Substitutions in a nanobody directed at a DUF503 domain-containing protein

An arginine projects from a helix of the target, a DUF503 domain-containing protein from unclassified Candidatus Aminicenantes, at a site where helix and strands lie side by side. All effects described here are computed from predicted structures of the interface, and neither structures nor outcomes are measured.

Target sequence: MVIGLLLLDLHLPYARSLKDKRRELNRIRDRVRKKFNAAYAELDFQETWQRSRIGIVTLNNQRSMVEAQLQAVLRDVEQSFNGETVVADLLYY

Starting nanobody sequence: EVQLVESGGGLVQPGGSLRLSCAASGRISSSSFLAWFRQAPGQEREFVAGIDVGSGITLYADSVRGRFTNSRDNSKNTLYLQMNSLRAEDTAVYYCAALLDTIGFTLREVSDYDYWGQGTLVTVSS

In silico complex, binder last:
Amino acid sequence: MVIGLLLLDLHLPYARSLKDKRRELNRIRDRVRKKFNAAYAELDFQETWQRSRIGIVTLNNQRSMVEAQLQAVLRDVEQSFNGETVVADLLYY
Amino acid sequence: EVQLVESGGGLVQPGGSLRLSCAASGRISSSSFLAWFRQAPGQEREFVAGIDVGSGITLYADSVRGRFTNSRDNSKNTLYLQMNSLRAEDTAVYYCAALLDTIGFTLREVSDYDYWGQGTLVTVSS
Repeated sequence: MVIGLLLLDLHLPYARSLKDKRRELNRIRDRVRKKFNAAYAELDFQETWQRSRIGIVTLNNQRSMVEAQLQAVLRDVEQSFNGETVVADLLYY
Repeated sequence: EVQLVESGGGLVQPGGSLRLSCAASGRISSSSFLAWFRQAPGQEREFVAGIDVGSGITLYADSVRGRFTNSRDNSKNTLYLQMNSLRAEDTAVYYCAALLDTIGFTLREVSDYDYWGQGTLVTVSS
């Protein structure tokens, strides 16, 4: 069994309220949960309009499936998110 | 067994660029993490950048993010570190390191890594 954790720092320079931020994060959450075998959570900066840290976690019996899933999630976020995405950390268990 | 040989170090002026190479021999798999560390005189070895072989995802120390780019050759035998906008504080011996299986490791600690190169010196001085 392999567990993969991907931590992303998201920057939303154009957000003008927490409502703007929540709209963008909910879109990411819904896409991740719908398209991938993965769980999502906002982990920090909940009260900050222009910044968030999110965690993506997945598990599989095969390491290669975990690697592919995290890469696919990162690519999807980078392509769909209206802002900047920075990889803060990557951990396997 | 893995052997790692760094090259590309030298003397460069502040603001300059330098590209380091790490030639790897032996078995590197998709479970491996390949990294650059550096050690300035009198300091402990510190993480600079790394790449998860299986996913291609890269990690950077905060002090180098945006200035350094870690990459790996498609042939999967050579790790590169492109260093731009070099500063005096980047002066160090740079080491290539390999962790064969990342399970249970944080990837940023010297003790996590199985194999090390001998290092290449980078000096940033006017």

Numbering is sequential along each chain. The arginine is the target's R63, and the starting nanobody meets it with S31, D52, D101 and T102. Substitutions are always in the nanobody, and each round modifies the running best, initially the starting design.

For the D52L variant of round 1, the interface is predicted to bind far worse. In CDR2, D52 forms a salt bridge with the target's R63, hydrogen-bonds to Y92 and rests against L90, although it lies near the like-charged E67. Leucine can make neither polar bond, and the variant has no reliable placement on the target.

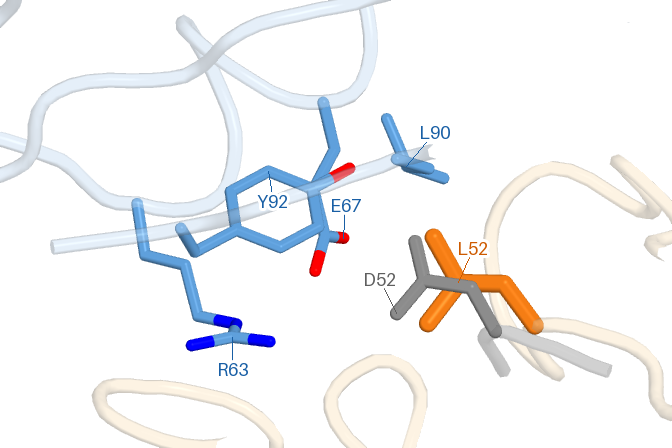
D52L beside target R63, E67, L90 and Y92, with the old side chain gray, the new one orange and the target's residues blue. Throughout, dashed lines are the polar contacts of just the one model drawn; the text follows the consensus of the predictions, so the two can differ.

In the G104V variant of round 2, the modelled bond with the target is much weaker than in the running best. G104 of CDR3 hydrogen-bonds backbone to backbone with the target's Y92. No dependable complex emerges with valine, whose branched side chain may obstruct so close an approach.

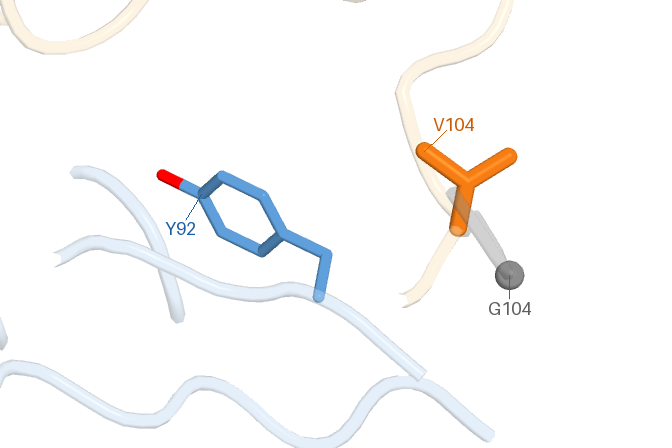
G104V, overlaid on the earlier design's pose, near target Y92.

With D52V in round 3, predicted binding is essentially unaffected. Valine only grazes the target's R63, E67, L90 and Y92, but the nanobody's S55 gains a hydrogen bond to E67 and its T102 settles against Y92. The salt bridge is thus dispensable here, which suggests that leucine's trouble is its size or shape. D52 is retained.

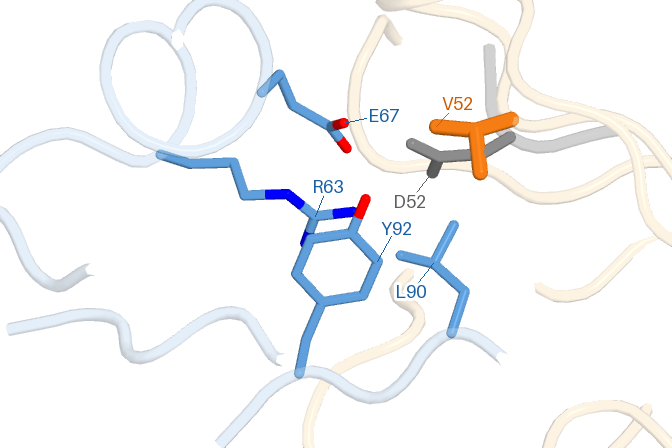
D52V with target R63, E67, L90 and Y92.

If the nanobody undergoes G54R and L59Y, as in round 4, its complex is expected to form far less readily. In CDR2, G54 skims the target's E67, while L59 lies against D89 and L90. Both replacements add bulk, but the uncertain placement of the variant leaves their separate effects unknown.

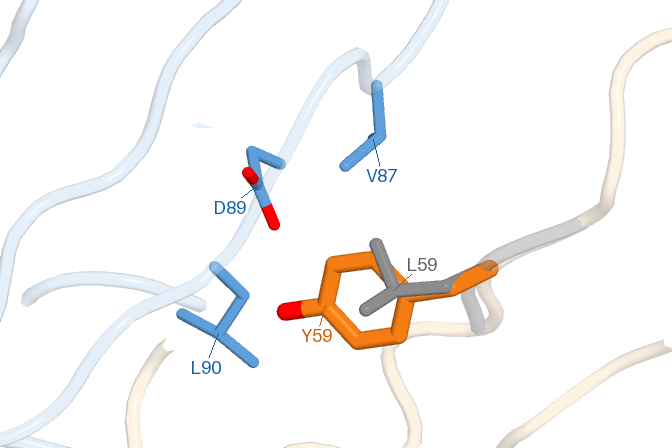
L59Y, overlaid on the earlier design's pose, with target V87, D89 and L90.

Round 5 combines L59K and G104N, and the interface is computed to bind far worse. Lysine could in principle pair with the target's D89, but no credible arrangement appears. Either the changed packing at 59 or a side chain at 104, beside the backbone bond to the target's Y92, could be responsible.

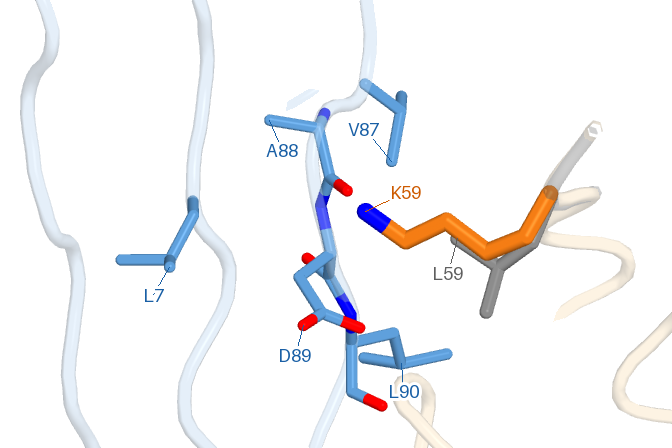
L59K, overlaid on the earlier design's pose, with target V87, D89 and L90.

In the S30L variant of round 6, the predicted bond is about as strong as in the running best. Like serine, leucine at this CDR1 position only brushes the target's R63 and E67, offering little to either charged residue. S30 stays.

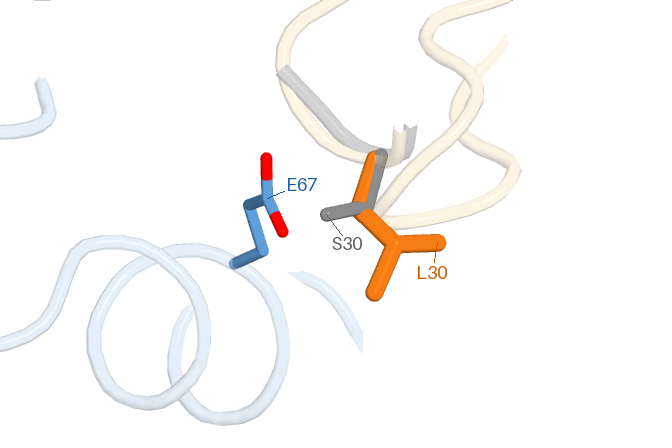
S30L near target E67.

With I57L in round 7, modelled binding suffers severely. I57 of CDR2 nestles among the target's L6, L70, L74, V87 and L90, a hydrophobic patch between helix and strands. Leucine is similar in size and hydrophobicity, yet gives no trustworthy complex, so the position of the branch probably matters.

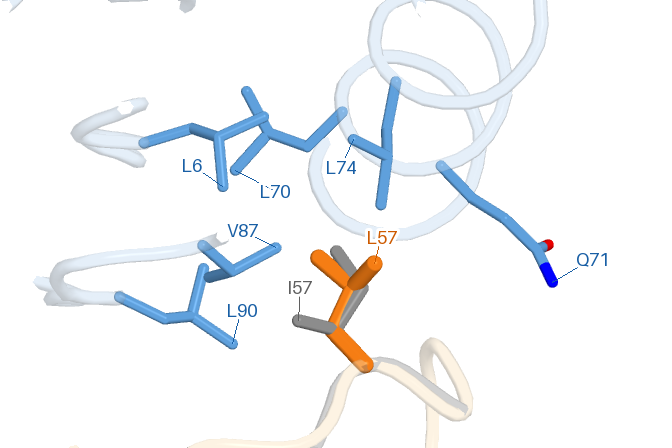
I57L among target L6, L70, L74, V87 and L90.

If the nanobody undergoes L59E, as in round 8, its complex is predicted to form much less readily. Glutamate would bring negative charge beside the target's D89 and replace nonpolar contact with L90. This is a plausible cause, although the new contacts cannot be established.

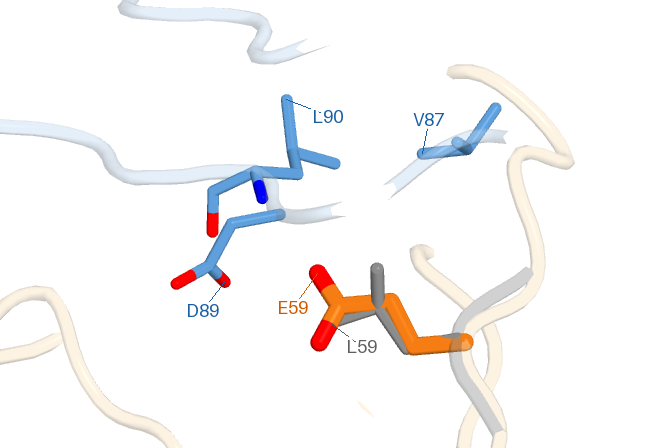
L59E, overlaid on the earlier design's pose, with target V87, D89 and L90.

For the D52H and L59F variant of round 9, the interface is expected to bind far worse. Rings replace both the aspartate paired with the target's R63 and the leucine beside D89 and L90, and no convincing pose results. Crowding is possible at either position.

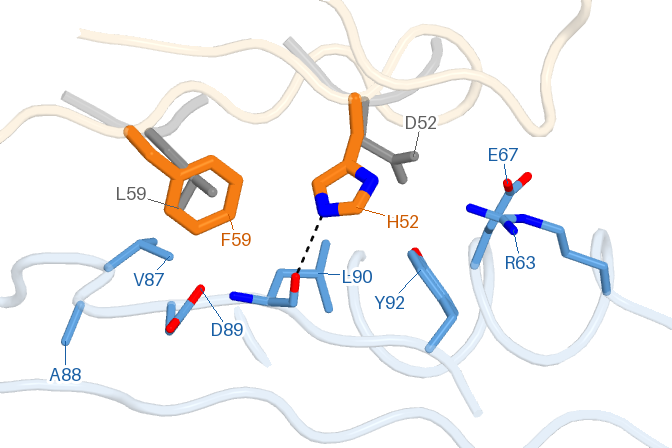
D52H and L59F with target R63, E67, D89, L90 and Y92.

In the S30H variant of round 10, the computed bond is stronger than in the running best. Where serine scarcely reaches the target, histidine lies against R63 and E67 and hydrogen-bonds to E67. It seems to combine reach with the polarity that leucine lacks. This variant becomes the running best.

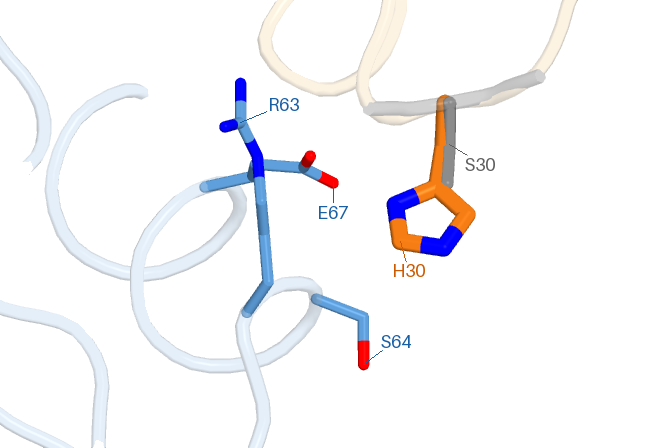
S30H with target R63, S64 and E67.

With H30V and T102Y in round 11, predicted binding suffers greatly. Valine gives up histidine's hydrogen bond and close contact with the target's helix. In CDR3, T102 hydrogen-bonds to the target's R63, whereas tyrosine makes a backbone hydrogen bond to R63 and leans on Y92. The nanobody's D101 also loses its salt bridge with R63. Neither substitution can be blamed alone.

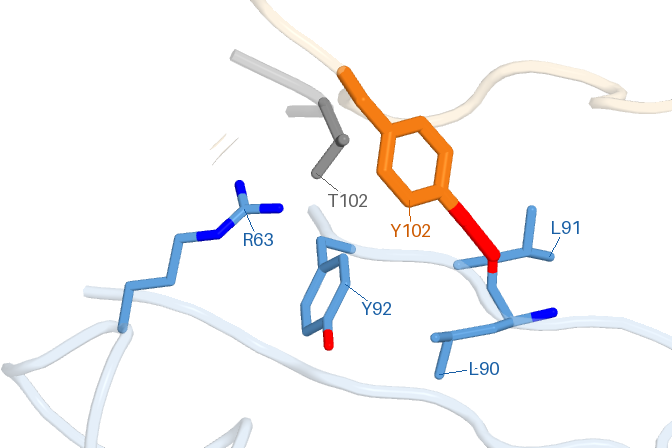
T102Y with target R63, L90, L91 and Y92.

If the nanobody undergoes D101N and T106R, as in round 12, its complex is expected to form more readily. Both lie in CDR3. Asparagine gives up the salt bridge with the target's R63, and arginine finds no lasting partner where threonine grazes D89 and L91. Elsewhere, the nanobody's L107 now meets L90, and its D52 no longer sits close to E67. These indirect shifts may explain the gain, which cannot be assigned to either substitution. Both are carried forward.

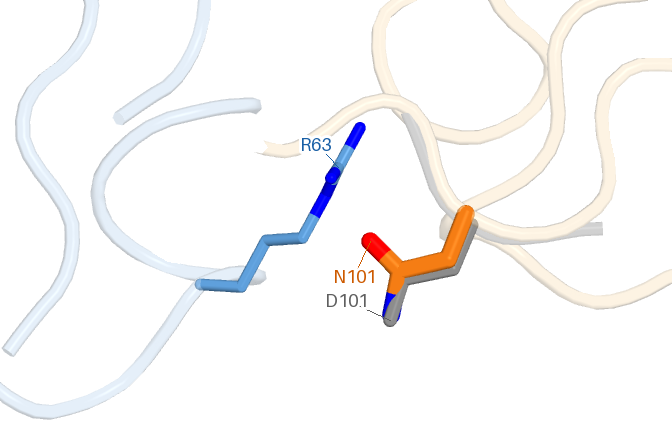
D101N near target R63.

For the I103F variant of round 13, the interface is predicted to bind worse. I103 of CDR3 touches the target's V2 and Y93, while phenylalanine keeps only Y93, and the nanobody's D52 again approaches the like-charged E67. The flat ring apparently fits less well than the branched chain.

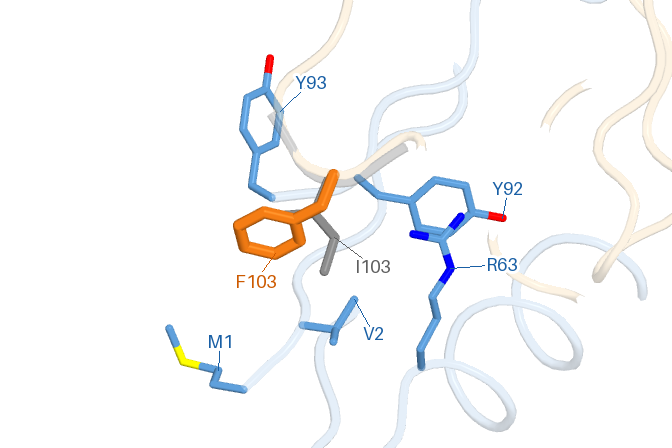
I103F with target V2, Y92 and Y93.

In the D112S variant of round 14, the modelled bond is stronger than in the running best. Neither residue at this CDR3 position makes a persistent contact with the target, so the contacts do not explain the gain. S112 is carried forward.

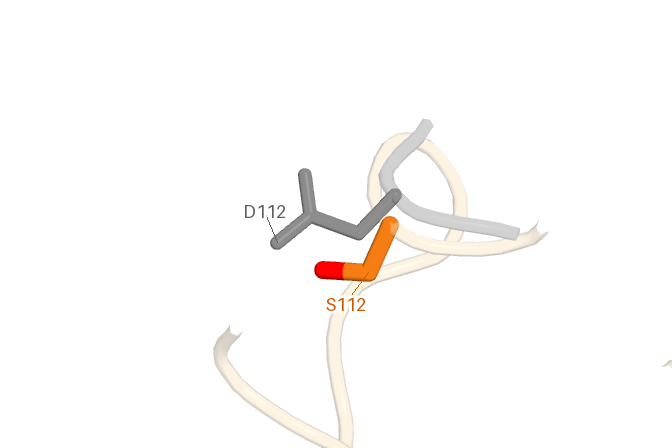
D112S, with no target residue close enough to be drawn.

With G54Y in round 15, computed binding suffers heavily. Tyrosine spreads over the target's S64, E67 and A68, where glycine hardly touches, and the nanobody's N101 gains a hydrogen bond to R63. However, H30 loses its hold on R63 and E67, and D52 moves close to E67. The ring appears to displace more useful contacts than it makes.

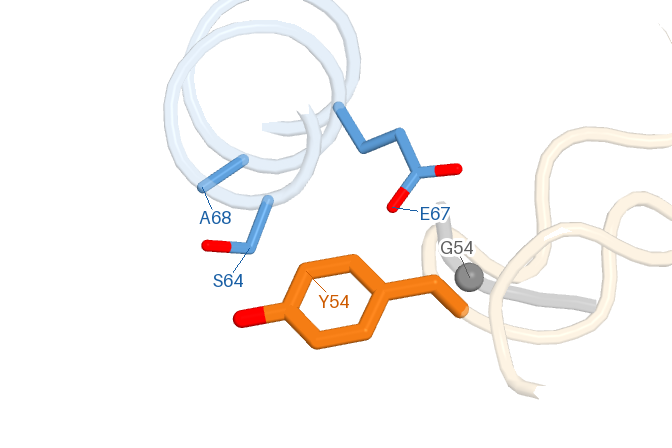
G54Y with target S64, E67 and A68.

If the nanobody undergoes S55Y, as in round 16, its complex is predicted to form far less readily. S55 of CDR2 rests on the target's E67 and makes a backbone hydrogen bond to Q71. Tyrosine covers E67, A68 and Q71 without that bond. Although N101 gains a hydrogen bond to R63, H30 loses its packing and D52 its salt bridge, again suggesting too much bulk against the helix.

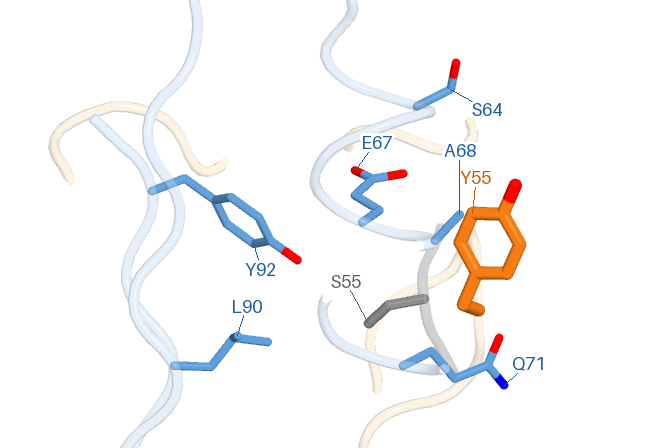
S55Y with target E67, A68 and Q71.

For the I57P variant of round 17, the interface is expected to bind far worse, and its geometry is uncertain. Proline is shorter than isoleucine and constrains the backbone, so it probably cannot fill the patch around the target's L6, L70 and L74.

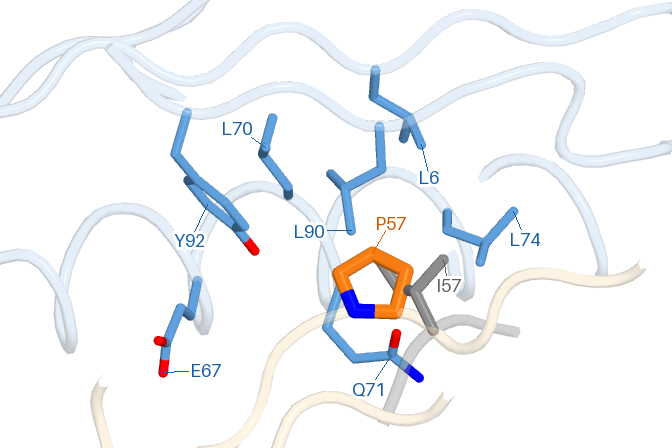
I57P among target L6, L70, L74 and L90.

In the R108I variant of round 18, the predicted bond is much weaker than in the running best. R108 of CDR3 hydrogen-bonds to the backbone of the target's A88. Isoleucine has no side-chain donor and makes no stable contact, and the nanobody's I103 also loses the target's V2, hinting that the arginine steadies the loop.

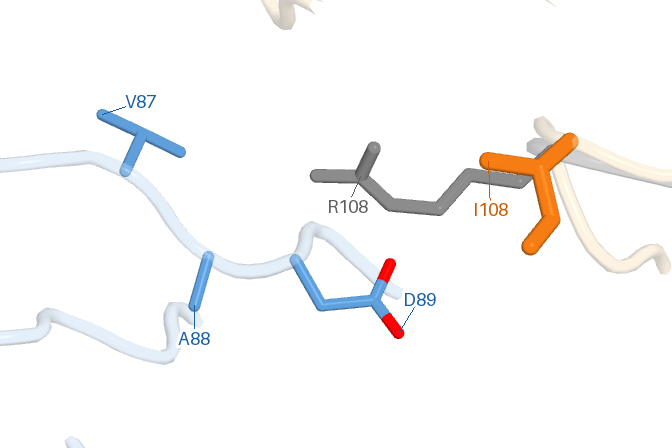
R108I with target V87, A88 and D89.

The best design overall is that of round 14, carrying S30H, D101N, T106R and D112S. It is predicted to bind far better than the starting design, and its interface is modelled with confidence.

Final nanobody sequence: EVQLVESGGGLVQPGGSLRLSCAASGRISHSSFLAWFRQAPGQEREFVAGIDVGSGITLYADSVRGRFTNSRDNSKNTLYLQMNSLRAEDTAVYYCAALLNTIGFRLREVSSYDYWGQGTLVTVSS

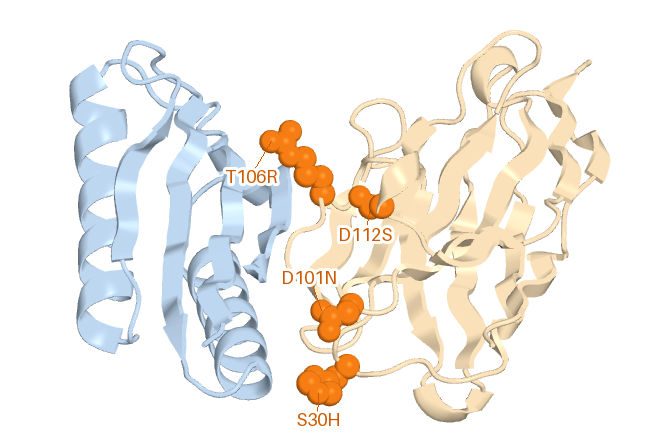
The whole final complex, with the target pale blue, the nanobody pale orange and side chains that differ from the start as orange spheres.

For this target, the predictions favor isoleucine at nanobody position 57, fitted into the hydrophobic patch between helix and strands. Along the target's strands they favor L59 beside D89, the branched I103 against V2 and Y93, glycine at 104 for the backbone bond to Y92, and R108 as a donor to the A88 backbone. At the target's R63 and E67, they favor polar, hydrogen-bonding histidine at 30 and a compact aspartate or valine at 52, with small residues at 54 and 55. Salt bridges to R63 appear individually dispensable. N101 with R106, and S112, are also favored, though without direct contacts to explain it. The changes to avoid are aromatic bulk at 54, 55 or 103, leucine at 52, negative charge at 59, valine at 104, isoleucine at 108, and even a conservative replacement at 57.